Side-chain changes in a nanobody against a chemoreceptor zinc-binding protein

The starting design is a 125-residue nanobody modelled against helices and loops of a chemoreceptor zinc-binding protein from Pseudomonadota.

Target sequence: MSAFFFQRINDHIQYLNRLQRALDKAEDFTCSTCHECKLGIWFDQEGKDEVTACGMDPQALAEPHTAFHDACFRALECRHAGDAAGERAAITEMYKHSNTLINLLMELDKAGQAKK

Starting design: QVQLVESGGGSVQAGGSLRLSCAASGYTDSINVMGWFRQAPGKEREGVAALIRSRGTTYYADSVKGRFTVSLDNAKNTVYLQMNSLKPEDTALYYCAALKGLSIHIFSPSSYQYWGQGTQVTVSA

In silico complex, binder last:
Amino acid sequence: MSAFFFQRINDHIQYLNRLQRALDKAEDFTCSTCHECKLGIWFDQEGKDEVTACGMDPQALAEPHTAFHDACFRALECRHAGDAAGERAAITEMYKHSNTLINLLMELDKAGQAKK
Amino acid sequence: QVQLVESGGGSVQAGGSLRLSCAASGYTDSINVMGWFRQAPGKEREGVAALIRSRGTTYYADSVKGRFTVSLDNAKNTVYLQMNSLKPEDTALYYCAALKGLSIHIFSPSSYQYWGQGTQVTVSA
């Protein structure tokens, strides 16, 4: 149980690192919807029940996760439009939602360990 | 899965026009980008035009700007490429491609998940 939530954190960090590297170096990257990343696939299939079993409303996790992917889309849309200020703002929102998401996953990991 | 079928290719003299169609079928709800690529013999596949469905935004290669127009019929899940003022260098196999997300490089072929079989466009001098 706990190793699974920690793996979700690692999956998200790897996604964020690939995106950051692409933004800095203009390397290729595709921003997915929240349903198509590893965390989202887990959430849609098994994660809602697992989050509930740990005492958390699944929507509390879903909201920052969706907001992260929406901000990723906005950042790339702003980049394509040549809107540098909009891109920077969207990237700031991405990191804000990412931090919220990671903190929630850490809480779930702790709850899962205590419940064992 | 998503299937893409191109049509509308053919032979035309320089200065002429053609309209290509790409019909998408299957699980198309999450398709966000539809693009056109082309490949001439002995050359690498290159991006021609792309449309981002979520914003209605279009992009064009410099070599086709002002001559080609990409558009979308959402009801039919069909993207069109109107090609005007055709030149012999436009001769190529034209491919439709689709992507569920949004790539940082809109004309990178490696970012696209679904591809059609292609339709031939031949422009005579």

Numbering runs sequentially along each chain, not by an antibody scheme. All structures and outcomes here are computed, not measured, and real binding may differ.

The binder's third binding loop, CDR3, makes most contacts. Its L102 and I104 rest against target L76 and form backbone hydrogen bonds with target C31 and F29, respectively, while its S108, S110 and S111 hydrogen-bond to target D28. CDR2 meets target E77 and H80. Each trial changes the binder and is compared with the parent sequence, the best design so far.

Is Y to R at position 59 bad news for predicted binding? Neither good nor bad, so the parent sequence stays. Packing against target H80 gives way to a hydrogen bond. Binder I52 and I106 gain contact with that histidine, perhaps offsetting the hydrogen bonds that S108 and S110 lose.

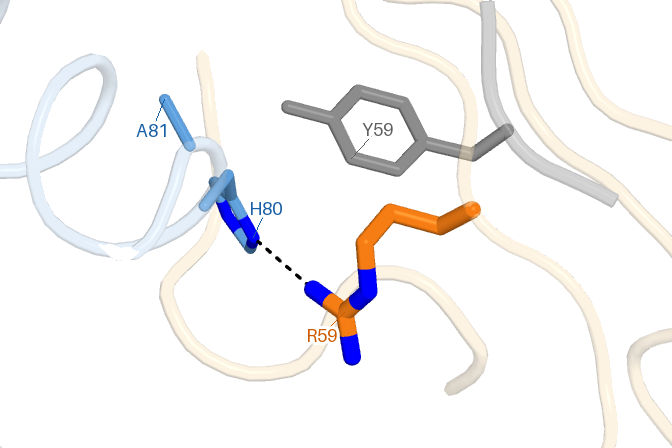
Y to R at position 59, with the old side chain gray, the new one orange, and target H80 and A81 blue. Each close-up shows one of several predicted models, with close polar atoms joined by dashes; only those that persist from model to model count as bonds in the text.

Where do S to F at position 103 and S to P at position 108 together belong: stronger binder, weaker binder or no change? Weaker, by prediction. The serines hydrogen-bond to target H80 (through the backbone) and D28, respectively. The variant has no reliable placement, so contacts cannot show which change matters.

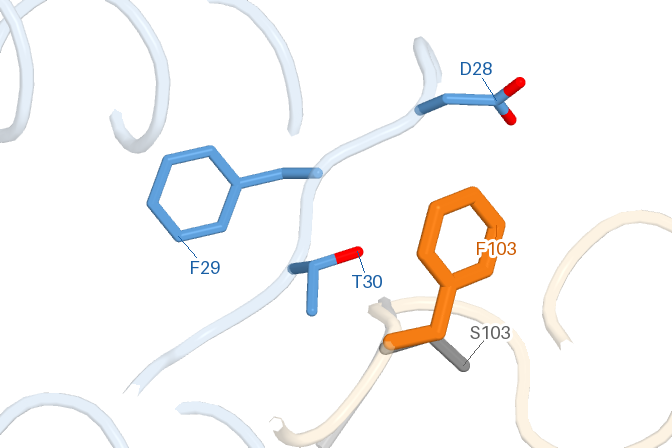
S to F at position 103, beside target D28, F29 and T30.

Would G to D at position 101 with S to L at position 108 help or hurt the modelled interaction? Hurt. The glycine grazes target T30, C31 and F73, and the variant's position is uncertain. Aspartate may crowd that spot, while leucine's side chain cannot replace serine's hydrogen bond to target D28.

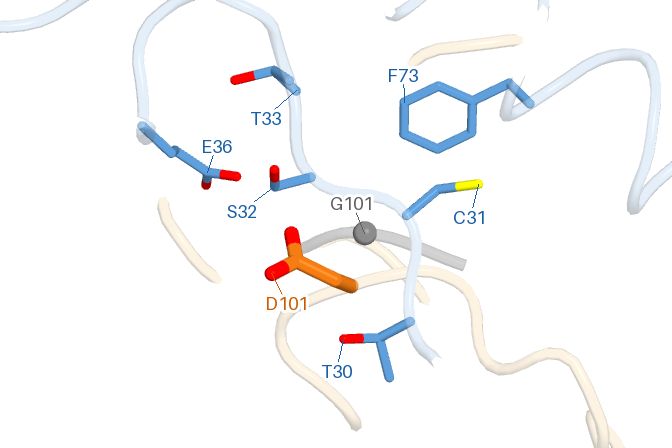
G to D at position 101, near target T30, C31 and F73.

Would L to F at position 102 compromise the binder's hold? Yes, a looser hold is expected. Leucine nestles against target L76, E77 and H80. No dependable arrangement emerges with phenylalanine, whose rigid ring may be too large there.

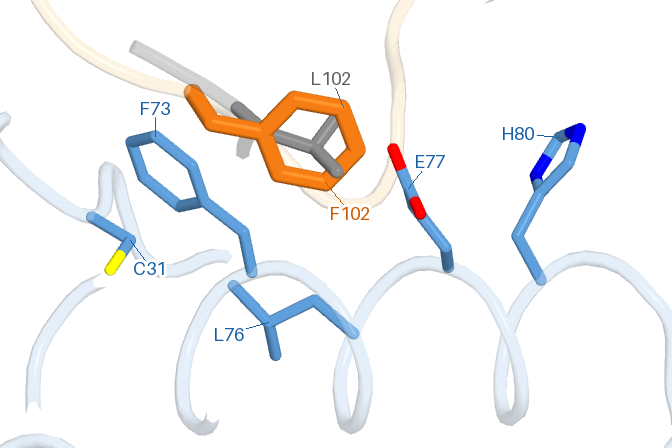
L to F at position 102, among target L76, E77 and H80.

What's the verdict on R to K at position 55 with S to R at position 110? Indifferent: predicted binding is similar, and neither is kept. Lysine still touches target E77 but lacks arginine's salt bridge. Binder R110 turns a hydrogen bond with target D28 into a salt bridge, while S111 loses its bond there. These effects may cancel.

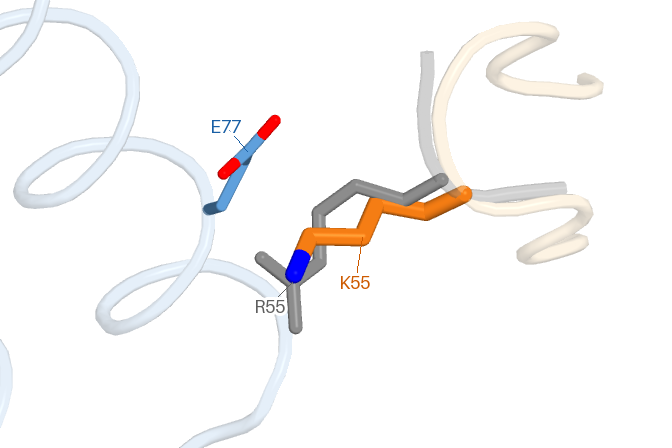
R to K at position 55, beside target E77.

Do I to V at position 52 and I to Q at position 104 make a weaker binder? Yes, as computed. Binder I52 only brushes target H80, whereas I104 lies against target A22, L23, F29 and L76. Polar glutamine may suit that greasy patch poorly, but the changes come together and the variant cannot be placed reliably.

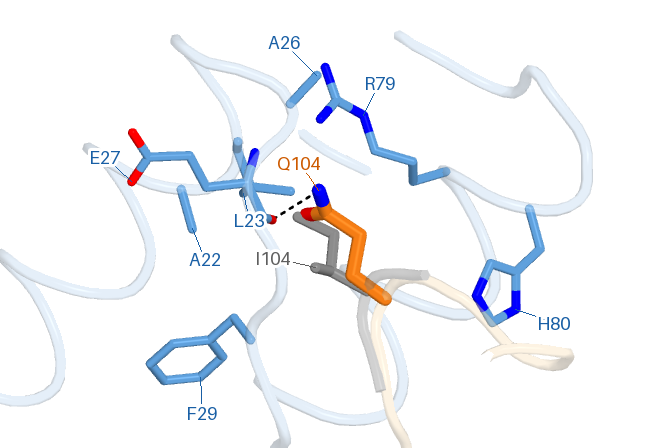
I to Q at position 104, near target A22, L23 and F29.

Is L to D at position 102 with S to G at position 111 bad news for binding? Yes, the prediction worsens. The new contacts are uncertain, but aspartate plausibly sacrifices leucine's packing and brings negative charge near target E77. Glycine also lacks serine's hydroxyl for bonding to target D28.

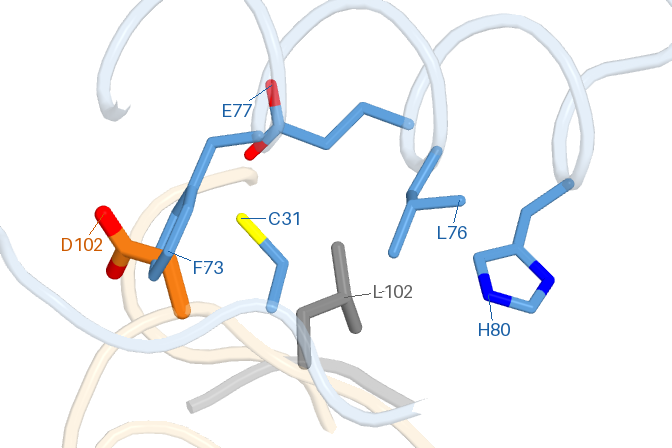
L to D at position 102, laid onto the earlier design's pose near target L76, E77 and H80.

Stronger, weaker or unchanged: which describes the binder with Y to W at position 59 and I to F at position 104? Weaker, in the model. Both enlarge side chains already touching the target, the first at H80 and the second around L23 and F29. Crowding is possible, though no trustworthy structure confirms it.

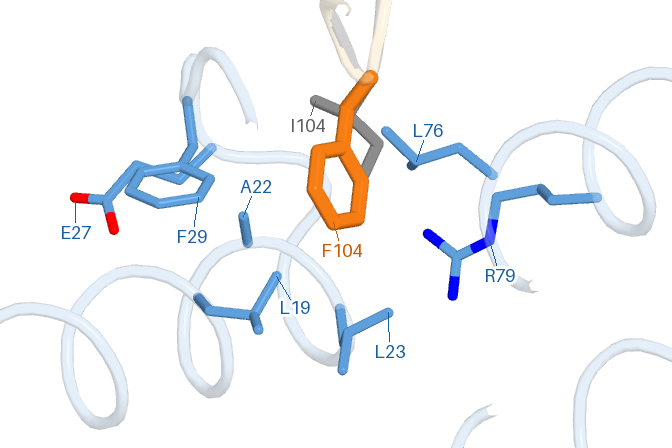
I to F at position 104, among target A22, L23, F29 and L76.

Would S to A at position 110 help or hurt predicted binding? Neither, really, and serine stays. Alanine gives up the hydrogen bond to target D28, while binder I106 gains contact with target H80. That particular bond appears dispensable.

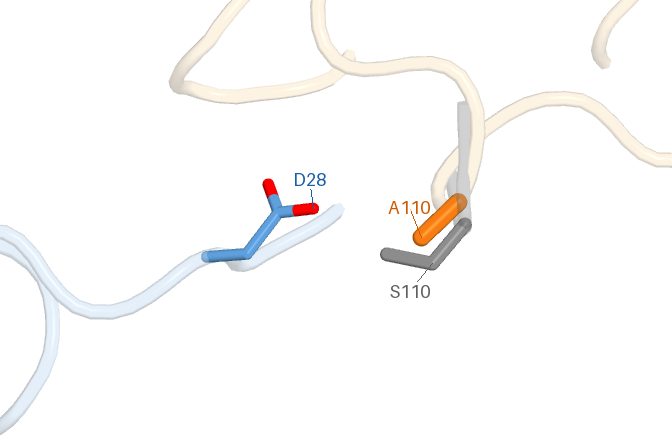
S to A at position 110, beside target D28.

Would N to R at position 32 with H to N at position 105 compromise the hold? Unlikely; it is predicted to tighten, and both enter the parent sequence. Arginine lies against target F73, which asparagine only skims. Binder N105 loses histidine's contacts with target A26 and scarcely reaches D28. Elsewhere, binder I52 and I106 gain packing with target H80, and S103 with target T30, although binder R55 loses its salt bridge. The added packing may outweigh the losses, but neither change can be credited alone.

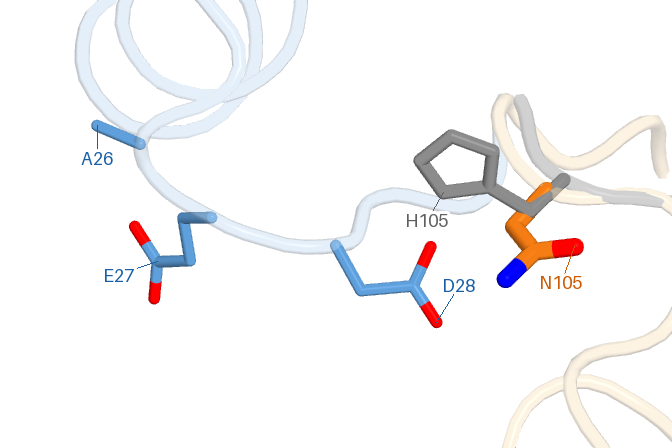
H to N at position 105, near target A26, E27 and D28.

What's the verdict on S to Y at position 103? Unfavorable: much weaker predicted binding. Serine fits against target T30 and makes a backbone hydrogen bond to target H80. With tyrosine, the binder finds no convincing placement, suggesting too little room for a ring.

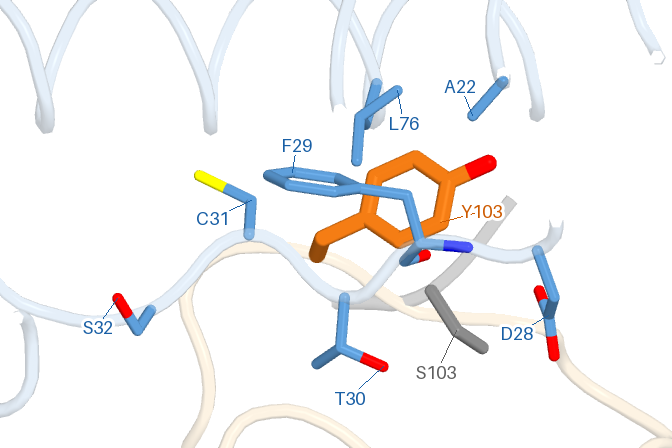
S to Y at position 103, laid onto the earlier design's pose near target F29, T30 and C31.

Does I to M at position 52 make a weaker binder? Not weaker, just about equivalent in the model, so isoleucine stays. Its packing against target H80 fades to a light touch with methionine, and binder Y59 and L99 also lose contacts. These losses do not explain the even result.

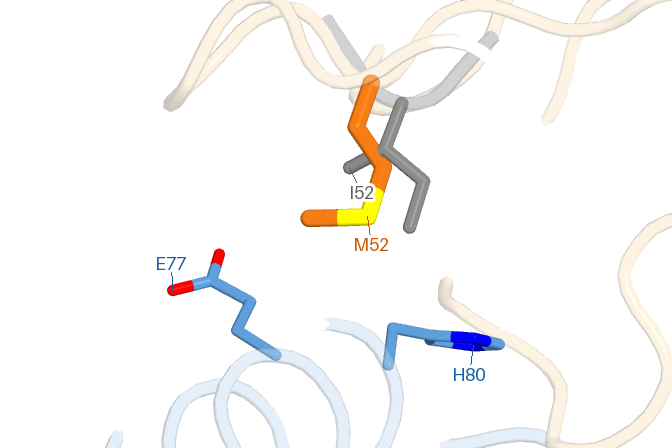
I to M at position 52, beside target E77 and H80.

Is L to N at position 99 with L to W at position 102 bad news? Yes, computed binding is far worse. Binder L99 leans on target T30, and L102 on target F73, L76, E77 and H80. The variant's arrangement is unresolved; tryptophan's bulk, asparagine's polarity or both could be responsible.

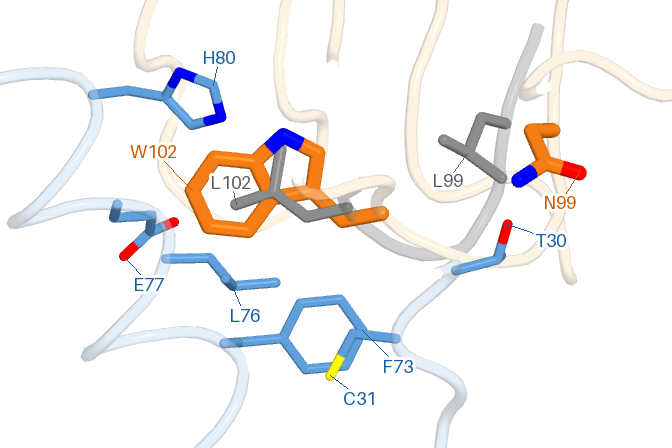
L to N at position 99 and L to W at position 102, near target T30, F73 and L76.

Which bin takes L to V at position 102: stronger binder, weaker binder or no change? A far stronger binder is predicted, and valine joins the parent sequence. It keeps the backbone bond to target C31 and the packing against F73, L76 and E77, but no longer presses on H80. Target E77 gains a salt bridge from binder R32 and contact from I52, while binder R55 reaches target A81. A shorter nonpolar side chain may let the neighboring loops settle closer.

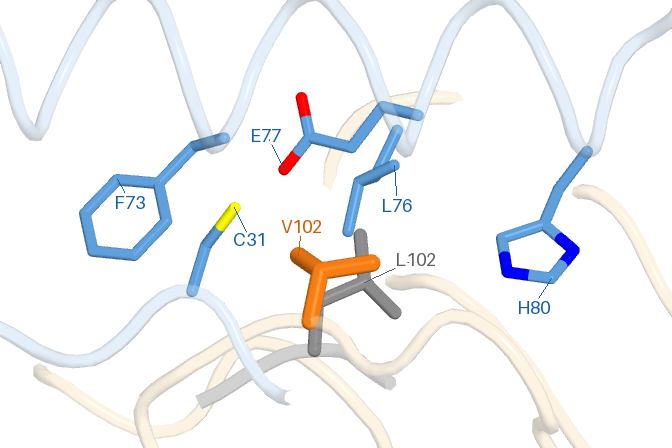
L to V at position 102, among target C31, F73, L76, E77 and H80.

Would R to E at position 32 with Y to F at position 59 help or hurt? Hurt, and greatly, by prediction. Glutamate still touches target F73 but loses the salt bridge to E77. Phenylalanine lies against target E77, H80 and A81, without tyrosine's hydrogen bonds to the backbone of the latter two. Binder S54 loses its bond to target E77, and binder R55 bridges to that glutamate but nears the like-charged target R74. Either change could drive the decline.

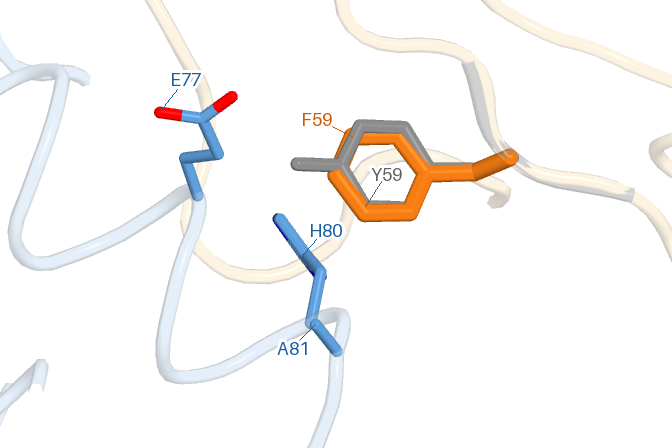
Y to F at position 59, with the old binder laid onto the new pose beside target E77, H80 and A81.

Would I to L at position 106 compromise the hold? Unlikely; the modelled hold tightens, and leucine is carried forward. Both side chains rest on target H80, while binder N105 gains packing with target D28. Leucine's different branching may seat the loop better.

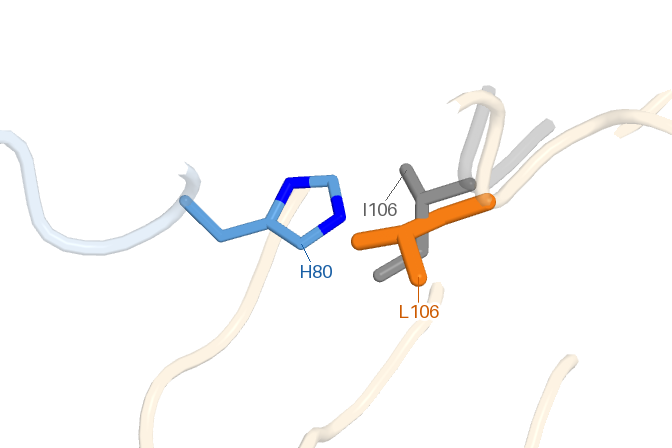
I to L at position 106, beside target H80.

What's the verdict on K to R at position 100? Indifferent: expected binding is about the same, so lysine remains. A salt bridge with target E36 is exchanged for packing against target T33, apparently an even trade.

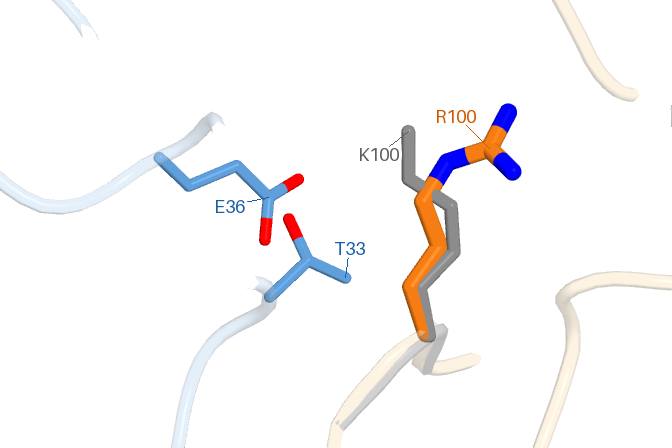
K to R at position 100, near target T33 and E36.

The best design carries N to R at position 32, L to V at position 102, H to N at position 105 and I to L at position 106. It is predicted to bind far better than the start, with a confidently modelled interface.

Final design: QVQLVESGGGSVQAGGSLRLSCAASGYTDSIRVMGWFRQAPGKEREGVAALIRSRGTTYYADSVKGRFTVSLDNAKNTVYLQMNSLKPEDTALYYCAALKGVSINLFSPSSYQYWGQGTQVTVSA

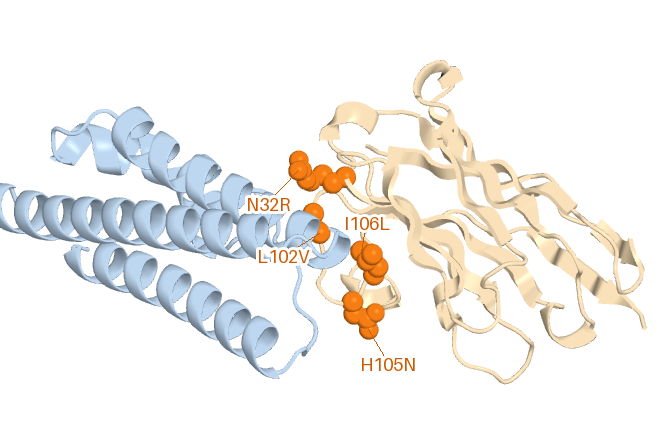
The final complex, with the target pale blue, the binder pale orange and side chains that differ from the start as orange spheres.

The predictions favor a binder anchored by V102 and I104, with backbone bonds to target C31 and F29 and compact nonpolar side chains against target L76. Around them, they favor small serine at 103 and leucine at 106 against target H80. Arginine at 32, pairing with target E77, and tyrosine at 59, bonding to the target backbone, also look useful, though that evidence comes from paired changes and arginine is tolerated at 59. Binder positions 52, 55, 100 and 110 allow some variation. The predictions argue against aromatic rings at 102 or 103 and, less certainly, against negative charge at 32, 101 or 102 and polar or bulkier residues at 104.